# Annotated walk-through: an antibody Fv on a DUF6883 domain

The surface covered by this antibody combines the greasy side of a short helix, the loop that follows it, and neighboring strands rich in arginine. It belongs to a DUF6883 domain-containing protein from Methylobacterium radiodurans. The structures are computed models, and every reported effect on binding is likewise a calculation, not a laboratory measurement.

Target sequence: MTEALIGHLIGERSAVRTDVVHGRRRLIAEGPLATPDGREPRVRTVWQYTAAGTGRRLVTAVSLTR

Starting VH and VL: VH: QVQLQQSGAEVKKPGESLKISCKGSGYKFAVYPIGWVRQMPGKGLEWMGIIDPIFSDTRYSPSFQGQVTISADKSISTAYMQWSSLKASDTAMYYCARTNLLGLSADDIKLLSAFDIWGQGTMVTVSS VL: DIQMTQSPSTLSASVGDRVTITCRASQSISNKLAWYQQKPGKAPKLLIYQASTLYSGVPSRFSGSESGTEFTLTISSLQPDDFATYYCQQYYSDSATFGQGTKLEIK

Computed backbone of the complex, before any changes:
């Protein structure tokens, strides 16, 4: 599942934006997520950065359909 | 086609400044960290540092901290390396390289990884 | 600081040989190791990441393995295109470290 979520972040069909929440920088990607059933639901992934900017980790993955 | 295109070879004298470039195309440049690697003539590969273009966060190898400046302009998909005062010992091939994000865990990412796409290199020659 | 020691420094072999190159880390690095091939005048090419995962487009005669802090690149049947210098690289710590390289030459 990690591979699909990173694929969502880097994929050309996802738009990215940034924000700051509770003092932490975040990268937000929105677009289709590859799924085993091939449905490719539209998903938002949110990637939180460390304070030093040396890493990021997924903190949220939510469906945008509905 | 995913590629990194570096600026052309440079011949400089000691004390001169230099800024070389690395332009990415065919992929989402801003979300992949870019590393810089030095190779002195006849020698091995040395990691110099890395930049995350989305926020311009940089990290340097201790051996290169204070020796060079790494920067990026994500609006034109370009990373840079810059010297304020070149030395003869800076004579080397300089590569930029894109990180392979598929080898990372989504929940514990140091932005350093293996490098999957490399620029062609910029030869820098510094001599009197 | 993590040091990567490659062996041998130079290896002579013939087309069709099975060759093995090793890289030893000075401490545990999990599977955070990559292998690269570099030909003279050319940029390195990624062969393997995560110690044993073959990068896309790399021939299946290349494989990687790990045991403790020892990592091995194997070419099962050497081809003319495989004569090059090979580097390992750790990416476990906050900085990358390359091994010093192994030059693979035609016998």
């Amino acid at each position: 599942m990690t591979e699909a979520l990173i694929g969502h972040l880097i994929g050309e069909r996802s738009a990215v934006r940034t924000d700051v929440v509770h003092g932490r920088r975040r990268l937000i990607a929105e677009g289709p997520l590859a799924t085993p059933d091939g449905r490719e639901p539209r998903v938002r992934t949110v990637w939180q950065y460390t304070a030093a900017g040396t890493g990021r980790r997924l903190v949220t993955a939510v469906s945008l359909t509905r | 086609q995913v590629q990194l295109q570096q600026s052309g070879a440079e011949v400089k004298k000691p004390g001169e400044s230099l800024k070389i470039s690395c332009k990415g195309s065919g992929y989402k440049f801003a979300v992949y960290p870019i590393g810089w690697v030095r190779q002195m003539p006849g020698k091995g590969l040395e990691w110099m540092g890395i930049i995350d273009p989305i926020f311009s966060d940089t990290r340097y190898s201790p051996s290169f901290q204070g020796q060079v400046t790494i920067s990026a302009d994500k609006s034109i998909s370009t990373a840079y390396m810059q010297w304020s005062s070149l030395k003869a010992s800076d004579t080397a091939m300089y590569y930029c390289a894109r990180t392979n994000l598929l080898g990372l865990s989504a929940d514990d990412i140091k932005l350093l990884s293996a490098f999957d796409i490399w620029g062609q290199g910029t030869m820098v020659t510094v001599s009197s | 600081d993590i040091q990567m020691t490659q062996s041998p420094s130079t290896l002579s072999a013939s087309v069709g040989d099975r060759v093995t190159i090793t890289c030893r880390a000075s401490q545990s690095i999990s599977n955070k190791l990559a292998w690269y091939q570099q030909k003279p005048g050319k940029a390195p090419k990624l062969l393997i990441y995560q110690a044993s995962t073959l990068y896309s487009g790399v021939p299946s005669r290349f494989s990687g393995s790990e045991s403790g802090t020892e990592f091995t690149l194997t070419i099962s049947s050497l081809q003319p295109d495989d004569f090059a210098t090979y580097y390992c690289q750790q990416y476990y710590s906050d900085s990358a470290t390359f091994g010093q390289g192994t030059k693979l030459e035609i016998k």

Numbering runs sequentially along each chain shown, not by an antibody scheme. Each round altered the parent sequence, the best design so far.

## The starting interface

VH did nearly all the work. In CDR-H1, Lys28 reached the backbone of target Leu9, Gly11 and Ser14, while Val31 sat on target Ile10 and Val16. In CDR-H2, Asp52 hydrogen-bonded to target Tyr49, Ile54 and Phe55 covered the strands, and Asp57 formed a salt bridge with target Arg25. CDR-H3 ran beside target Thr54 to Leu58, joined to it by backbone hydrogen bonds.

## CDR-H2 and CDR-H3 beside the strands

Round 1 combined VH D52E + L111N, and predicted affinity fell. Glu52 kept Asp52's hydrogen bond to target Tyr49 and added a salt bridge with target Arg56. Leu111 had packed against target Thr54, Gly55 and Arg56 and shared a backbone hydrogen bond with Thr54; Asn111 only grazed this area, and that bond was gone. Asn's smaller, more polar side chain probably suited the spot less well, though the pair was not separated. The parent sequence stayed.

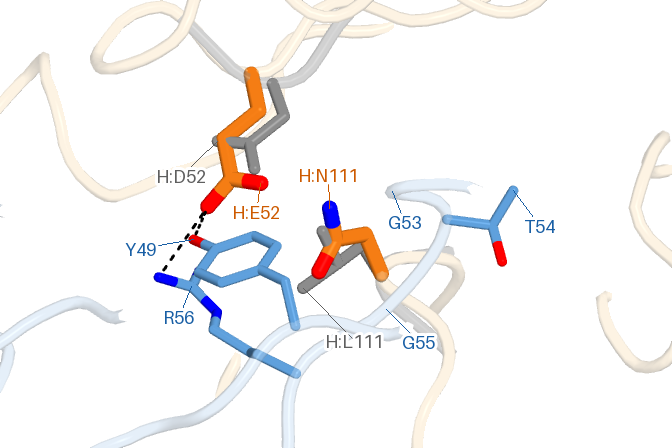
VH D52E + L111N near target Tyr49, Gly53, Thr54, Gly55 and Arg56; old side chains are gray, new ones orange and target residues blue. Throughout, dashed lines are the polar contacts of just the one model drawn; some don't hold up in repeat predictions, and the text doesn't count them.

Round 2 tested VH L102K + D107G, which was predicted to strengthen binding and became the parent sequence. Leu102 had only skimmed target Ile6 and Ile10, whereas Lys102 rested on Ile10, perhaps through the carbon-rich part of its long side chain. Position 107 made only glancing contact before and after. Elsewhere, VH Asp52 gained a salt bridge with target Arg56. The two substitutions share the credit.

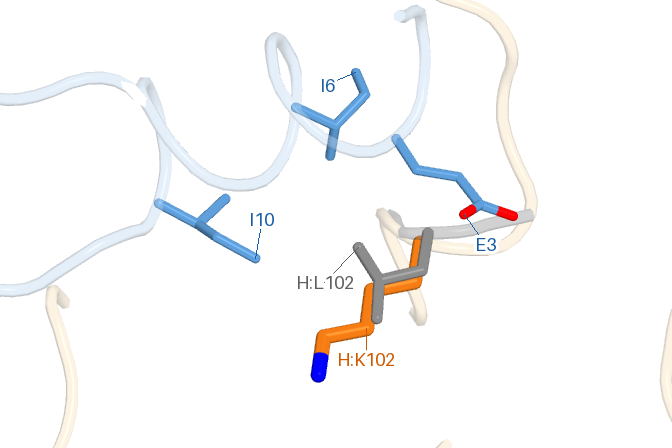
VH L102K near target Glu3, Ile6 and Ile10.

## CDR-H1 at the helix end and loop

Round 3 joined VH G26K + K28L + I54Y, with a large predicted loss. Gly26 had brushed target Glu12, Lys28 had held the loop's backbone through its side chain, and Ile54 had packed on target Leu27 and Tyr49. The model gave no reliable placement for the new complex, so its contacts cannot be read. One likely factor is that Leu28 cannot make Lys28's side-chain hydrogen bonds. The parent sequence was unchanged.

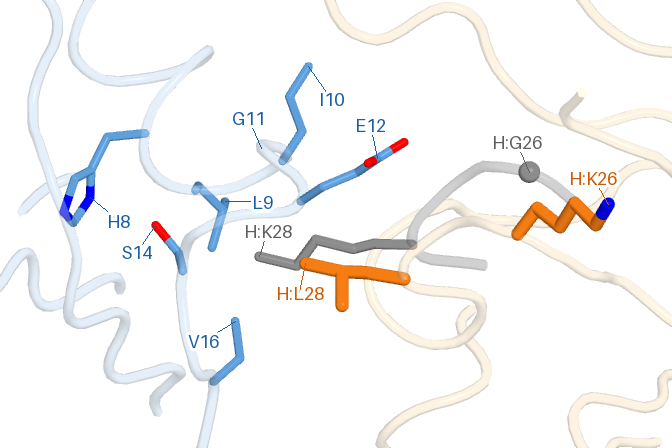
VH G26K + K28L near target His8, Leu9, Ile10, Gly11, Glu12, Ser14 and Val16.

Round 4 brought in VH A30I + K102G + K110R; together they were expected to reduce affinity. Ile30 packed on target Val16, where Ala30 had merely grazed Arg56. Gly102, with no side chain to offer, lost Lys102's contact with target Ile10, a plausible part of the cost. Arg110, like Lys110, only skimmed target Thr54 and Gly55. VH Lys28 also lost its packing on target Glu12. The parent sequence remained in place.

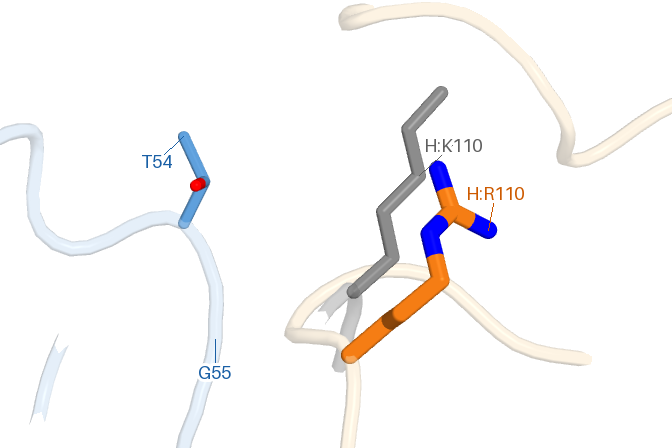
VH K110R near target Thr54 and Gly55.

Round 5 paired VH F55H + L101V, and predicted affinity fell sharply. Yet His55 kept Phe55's contacts with target Thr18, Arg25 and Tyr49, and added packing on Leu27 and a hydrogen bond to Tyr49. Val101 still touched target Ile10, as Leu101 had. VH Lys102 lost its hold on Ile10, but the contacts do not account for so large a drop. The parent sequence was kept.

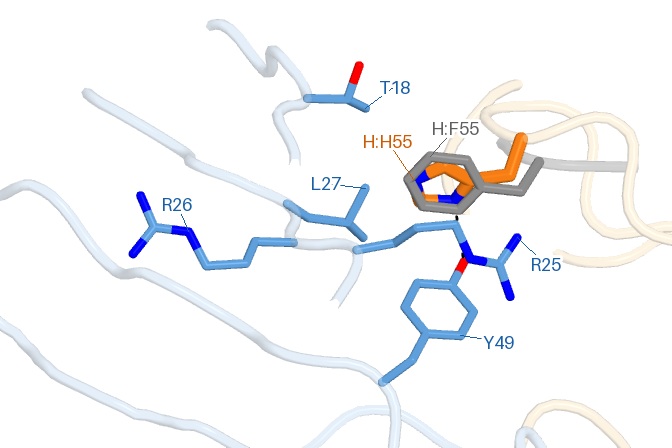
VH F55H near target Thr18, Arg25, Arg26, Leu27 and Tyr49.

Round 6 introduced VH V31W + G107D, predicted to weaken binding greatly. Val31 had packed on target Ile10 and Val16, with its backbone hydrogen-bonded to Arg56; Gly107 had grazed Arg57. The new complex had no trustworthy placement. Trp is much larger than Val and may not have fitted, but Asp107 changed too. The parent sequence carried on as before.

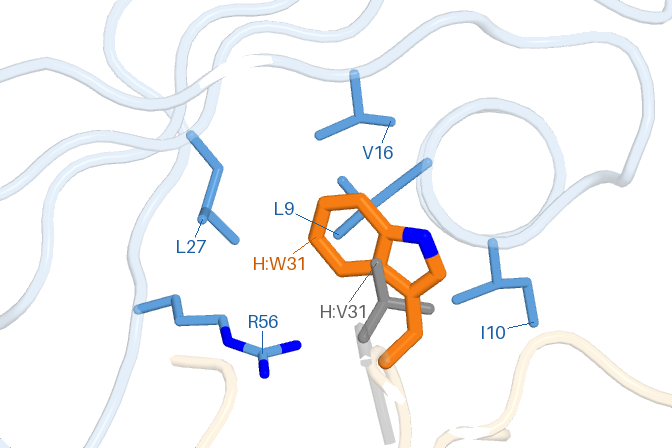
VH V31W near target Leu9, Ile10, Val16, Leu27 and Arg56.

## The CDR-H3 tip near Ile6 and Trp47

Round 7 made VH D108L + I109L, a predicted gain that set a new parent sequence. Asp108 had barely met target Arg56; Leu108 packed on Gly55 and Arg57. Ile109 had been a glancing neighbor of Gly55 and Arg56, while Leu109 packed on Ile6, Trp47 and Arg56 and formed a backbone hydrogen bond with Arg56. VH Leu104 also gained contacts with target Thr2, Leu5 and Ile6. More nonpolar contact probably helped, although neither substitution can be credited alone.

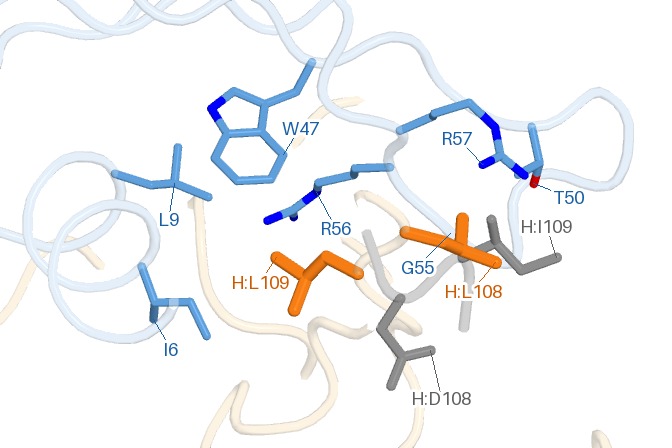
VH D108L + I109L near target Ile6, Leu9, Trp47, Thr50, Gly55, Arg56 and Arg57.

Round 8 tried VH L101I + L109S, and the outcome was a predicted loss. Ile101 packed on target Ile10, which Leu101 had only brushed. Ser109 kept the backbone hydrogen bond with target Arg56 but gave up the packing on Ile6, Trp47 and Arg56. VH Leu104 also let go of target Leu5 and Ile6. Small, polar Ser seems a poor filler for this greasy site. The parent sequence held.

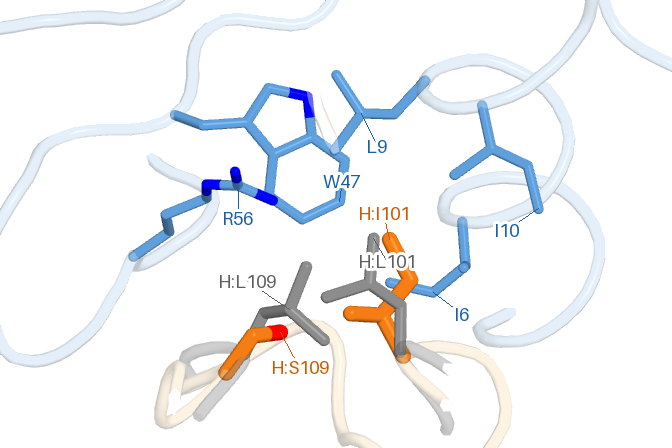
VH L101I + L109S near target Ile6, Leu9, Ile10, Trp47 and Arg56.

## CDR-H1, the VL edge and the CDR-H3 backbone

Round 9 united VH Y32V + S113G with VL D94W; it was expected to enhance affinity and supplied the next parent sequence. Val32 still packed on target Ile10, as Tyr32 had, and position 113 had no steady target contact either way. VL Asp94 had grazed target Thr54, whereas VL Trp94 packed on it, likely because its side chain is far larger. VH Val31 also gained contacts with target Leu9 and Leu27. The individual shares are unknown.

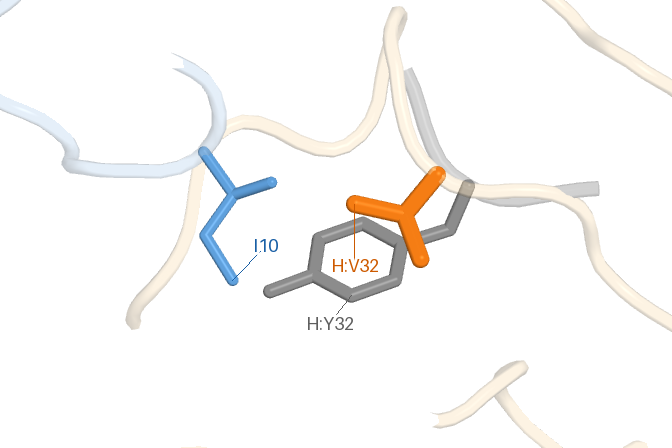
VH Y32V near target Ile10.

Round 10 examined VH Y27N + G107F, which was predicted to be very harmful. Tyr27 had skimmed target Ile10 and Glu12; Asn27 made a backbone hydrogen bond to Glu12. Gly107 had shared a backbone hydrogen bond with target Leu58, but Phe107 only grazed that strand, and VH Ala106 took up the bond instead. Phe's bulk may have disturbed the local fit, though the contacts do not fully explain the size of the loss. The parent sequence was retained.

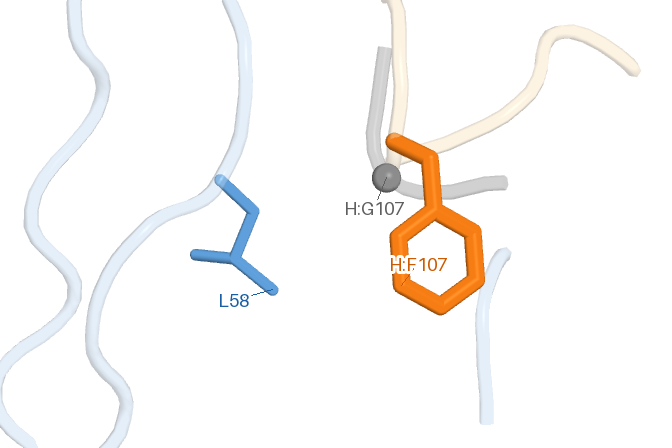
VH G107F near target Leu58.

Round 11 put VH G26S + L109R to the test, and predicted affinity declined. Ser26, like Gly26, merely brushed target Glu12. Arg109 preserved the backbone hydrogen bond with target Arg56 but lost Leu109's packing on Ile6 and Trp47. A charged side chain probably sits less comfortably by these nonpolar groups. No change passed to the parent sequence.

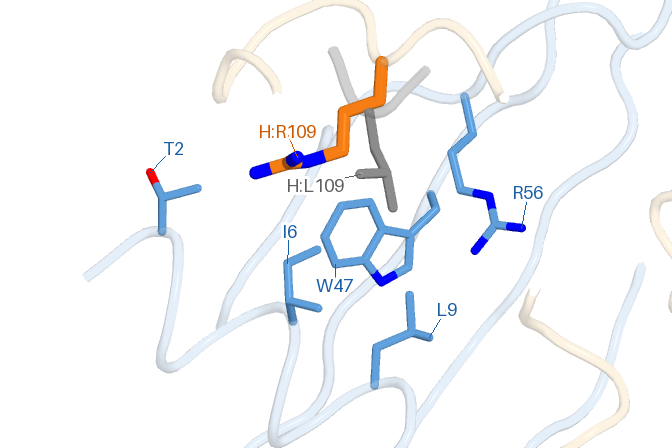
VH L109R near target Thr2, Ile6, Leu9, Trp47 and Arg56.

## The Thr54 to Leu58 stretch and its arginines

Round 12 combined VH G107D + L111K with VL W94D, a set predicted to weaken binding. Asp107 exchanged the backbone bond with target Leu58 for one to Arg57. Leu111 had packed on Tyr49, Thr54, Gly55 and Arg56; Lys111 packed on Gly53 and hydrogen-bonded to its backbone, while keeping the backbone bond with Thr54. Lys111 also came near target Arg25, where like charges would repel. VL Asp94 lost Trp94's packing on Thr54. The parent sequence stood.

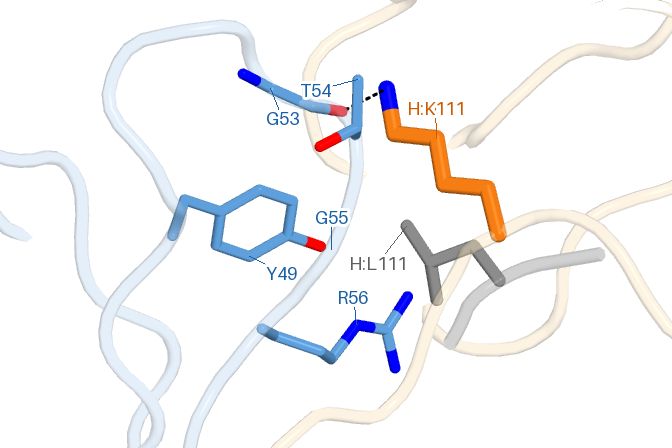
VH L111K near target Tyr49, Gly53, Thr54, Gly55 and Arg56.

Round 13 held VH D52L + G107D, and a large predicted loss followed. Leu52 still packed on target Tyr49 and also touched Arg56, but it could not replace Asp52's hydrogen bond to Tyr49 or salt bridge with Arg56. Losing that negative charge beside an arginine is a likely cost. Asp107 again swapped its Leu58 bond for one to Arg57, and VH Leu104 lost its helix contacts. The parent sequence did not change.

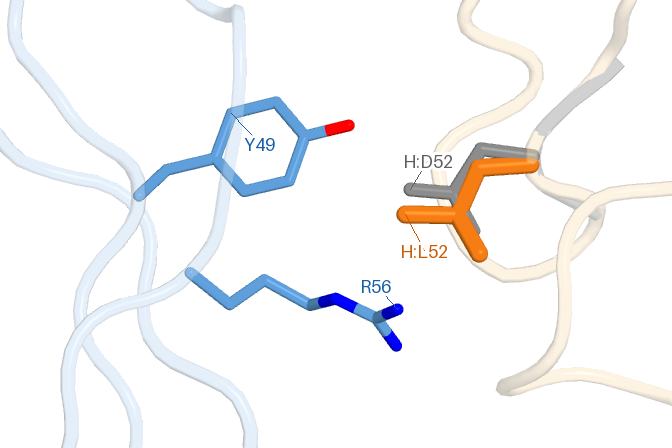
VH D52L near target Tyr49 and Arg56.

Round 14 assessed VH D57Y + K110P, predicted to be harmful. Tyr57 packed on target Arg25 and Tyr49 and hydrogen-bonded to Arg25, but Asp57's salt bridge was gone; an uncharged side chain cannot replace it. Pro110, like Lys110, made only slight contact. VH Asp52 also lost its salt bridge with target Arg56. The earlier parent sequence survived.

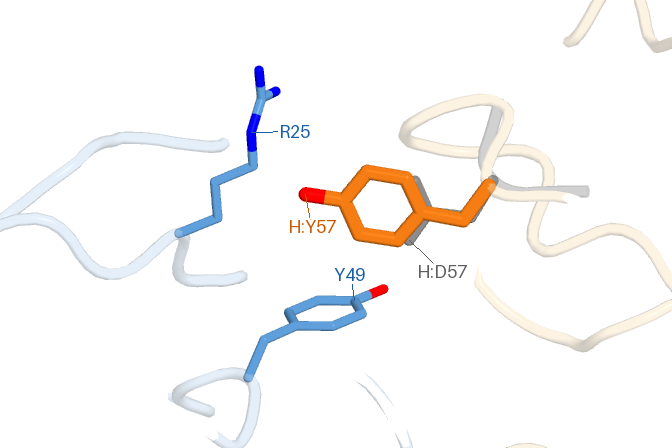
VH D57Y near target Arg25 and Tyr49.

Round 15 matched VH G26Y + L111D, and predicted affinity fell again. Tyr26 only brushed target Glu12, just as Gly26 had. Asp111 kept the backbone bond with target Thr54 and gained a salt bridge with Arg56, but lost packing on Tyr49 and Gly55. Meanwhile, VH Asp52 lost all its contacts with Tyr49 and Arg56. The new acid may simply have competed for Arg56. The parent sequence was not replaced.

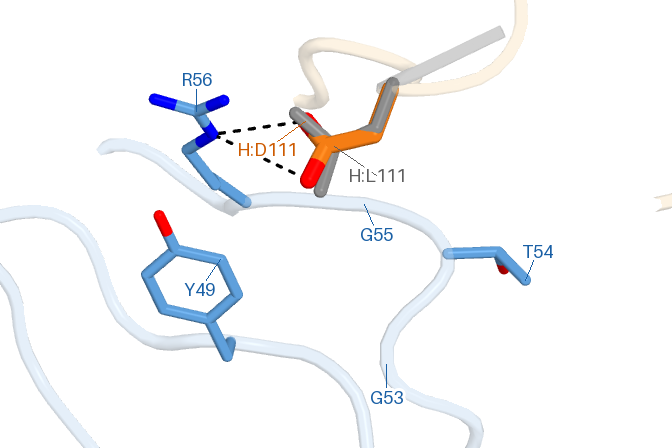
VH L111D near target Tyr49, Gly53, Thr54, Gly55 and Arg56.

## The resulting complex

The best design was the one from round 9, with a large predicted gain over the start. It carries VH Y32V, L102K, D107G, D108L, I109L and S113G, plus VL D94W.

Final VH and VL: VH: QVQLQQSGAEVKKPGESLKISCKGSGYKFAVVPIGWVRQMPGKGLEWMGIIDPIFSDTRYSPSFQGQVTISADKSISTAYMQWSSLKASDTAMYYCARTNLKGLSAGLLKLLGAFDIWGQGTMVTVSS VL: DIQMTQSPSTLSASVGDRVTITCRASQSISNKLAWYQQKPGKAPKLLIYQASTLYSGVPSRFSGSESGTEFTLTISSLQPDDFATYYCQQYYSWSATFGQGTKLEIK

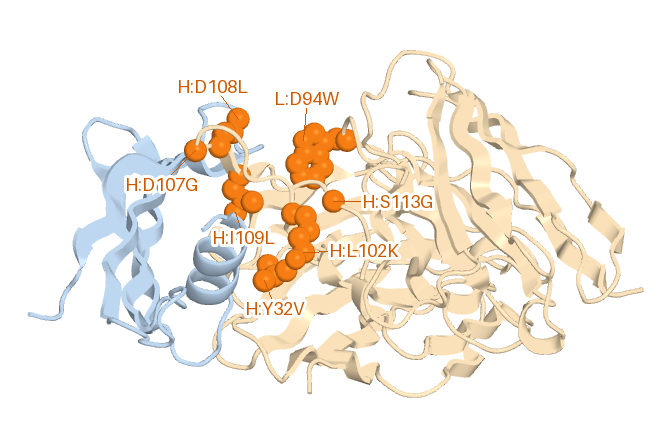
The whole final complex, with the target pale blue, the binder pale orange and the side chains that differ from the start shown as orange spheres.

## What this target wants from a binder

The predictions favor nonpolar side chains facing the helix and Trp47: Leu at VH 104 and 109, with Val at VH 31 and 32 near Ile10. Ser or Arg at 109 appeared only in weaker combinations. Leu at VH 111 suits the Tyr49 to Arg56 patch; Asn, Lys and Asp each coincided with a predicted loss there, even when new polar bonds formed.

The arginines call for acids in the right places: Asp at VH 52 for Arg56 and Tyr49, and Asp at VH 57 for Arg25. At VH 28, Lys can hold the loop's backbone. Gly at VH 107 accompanied the better designs, while Asp and Phe did not. Phe at VH 55 and Trp at VL 94 also look worth keeping, with less certainty about why.

What to avoid, by these predictions, is polar or charged replacements at the greasy contacts, extra positive charge near the arginines, and the loss of well-placed acids. Because every round mixed substitutions, these are leads to test one at a time, not settled rules.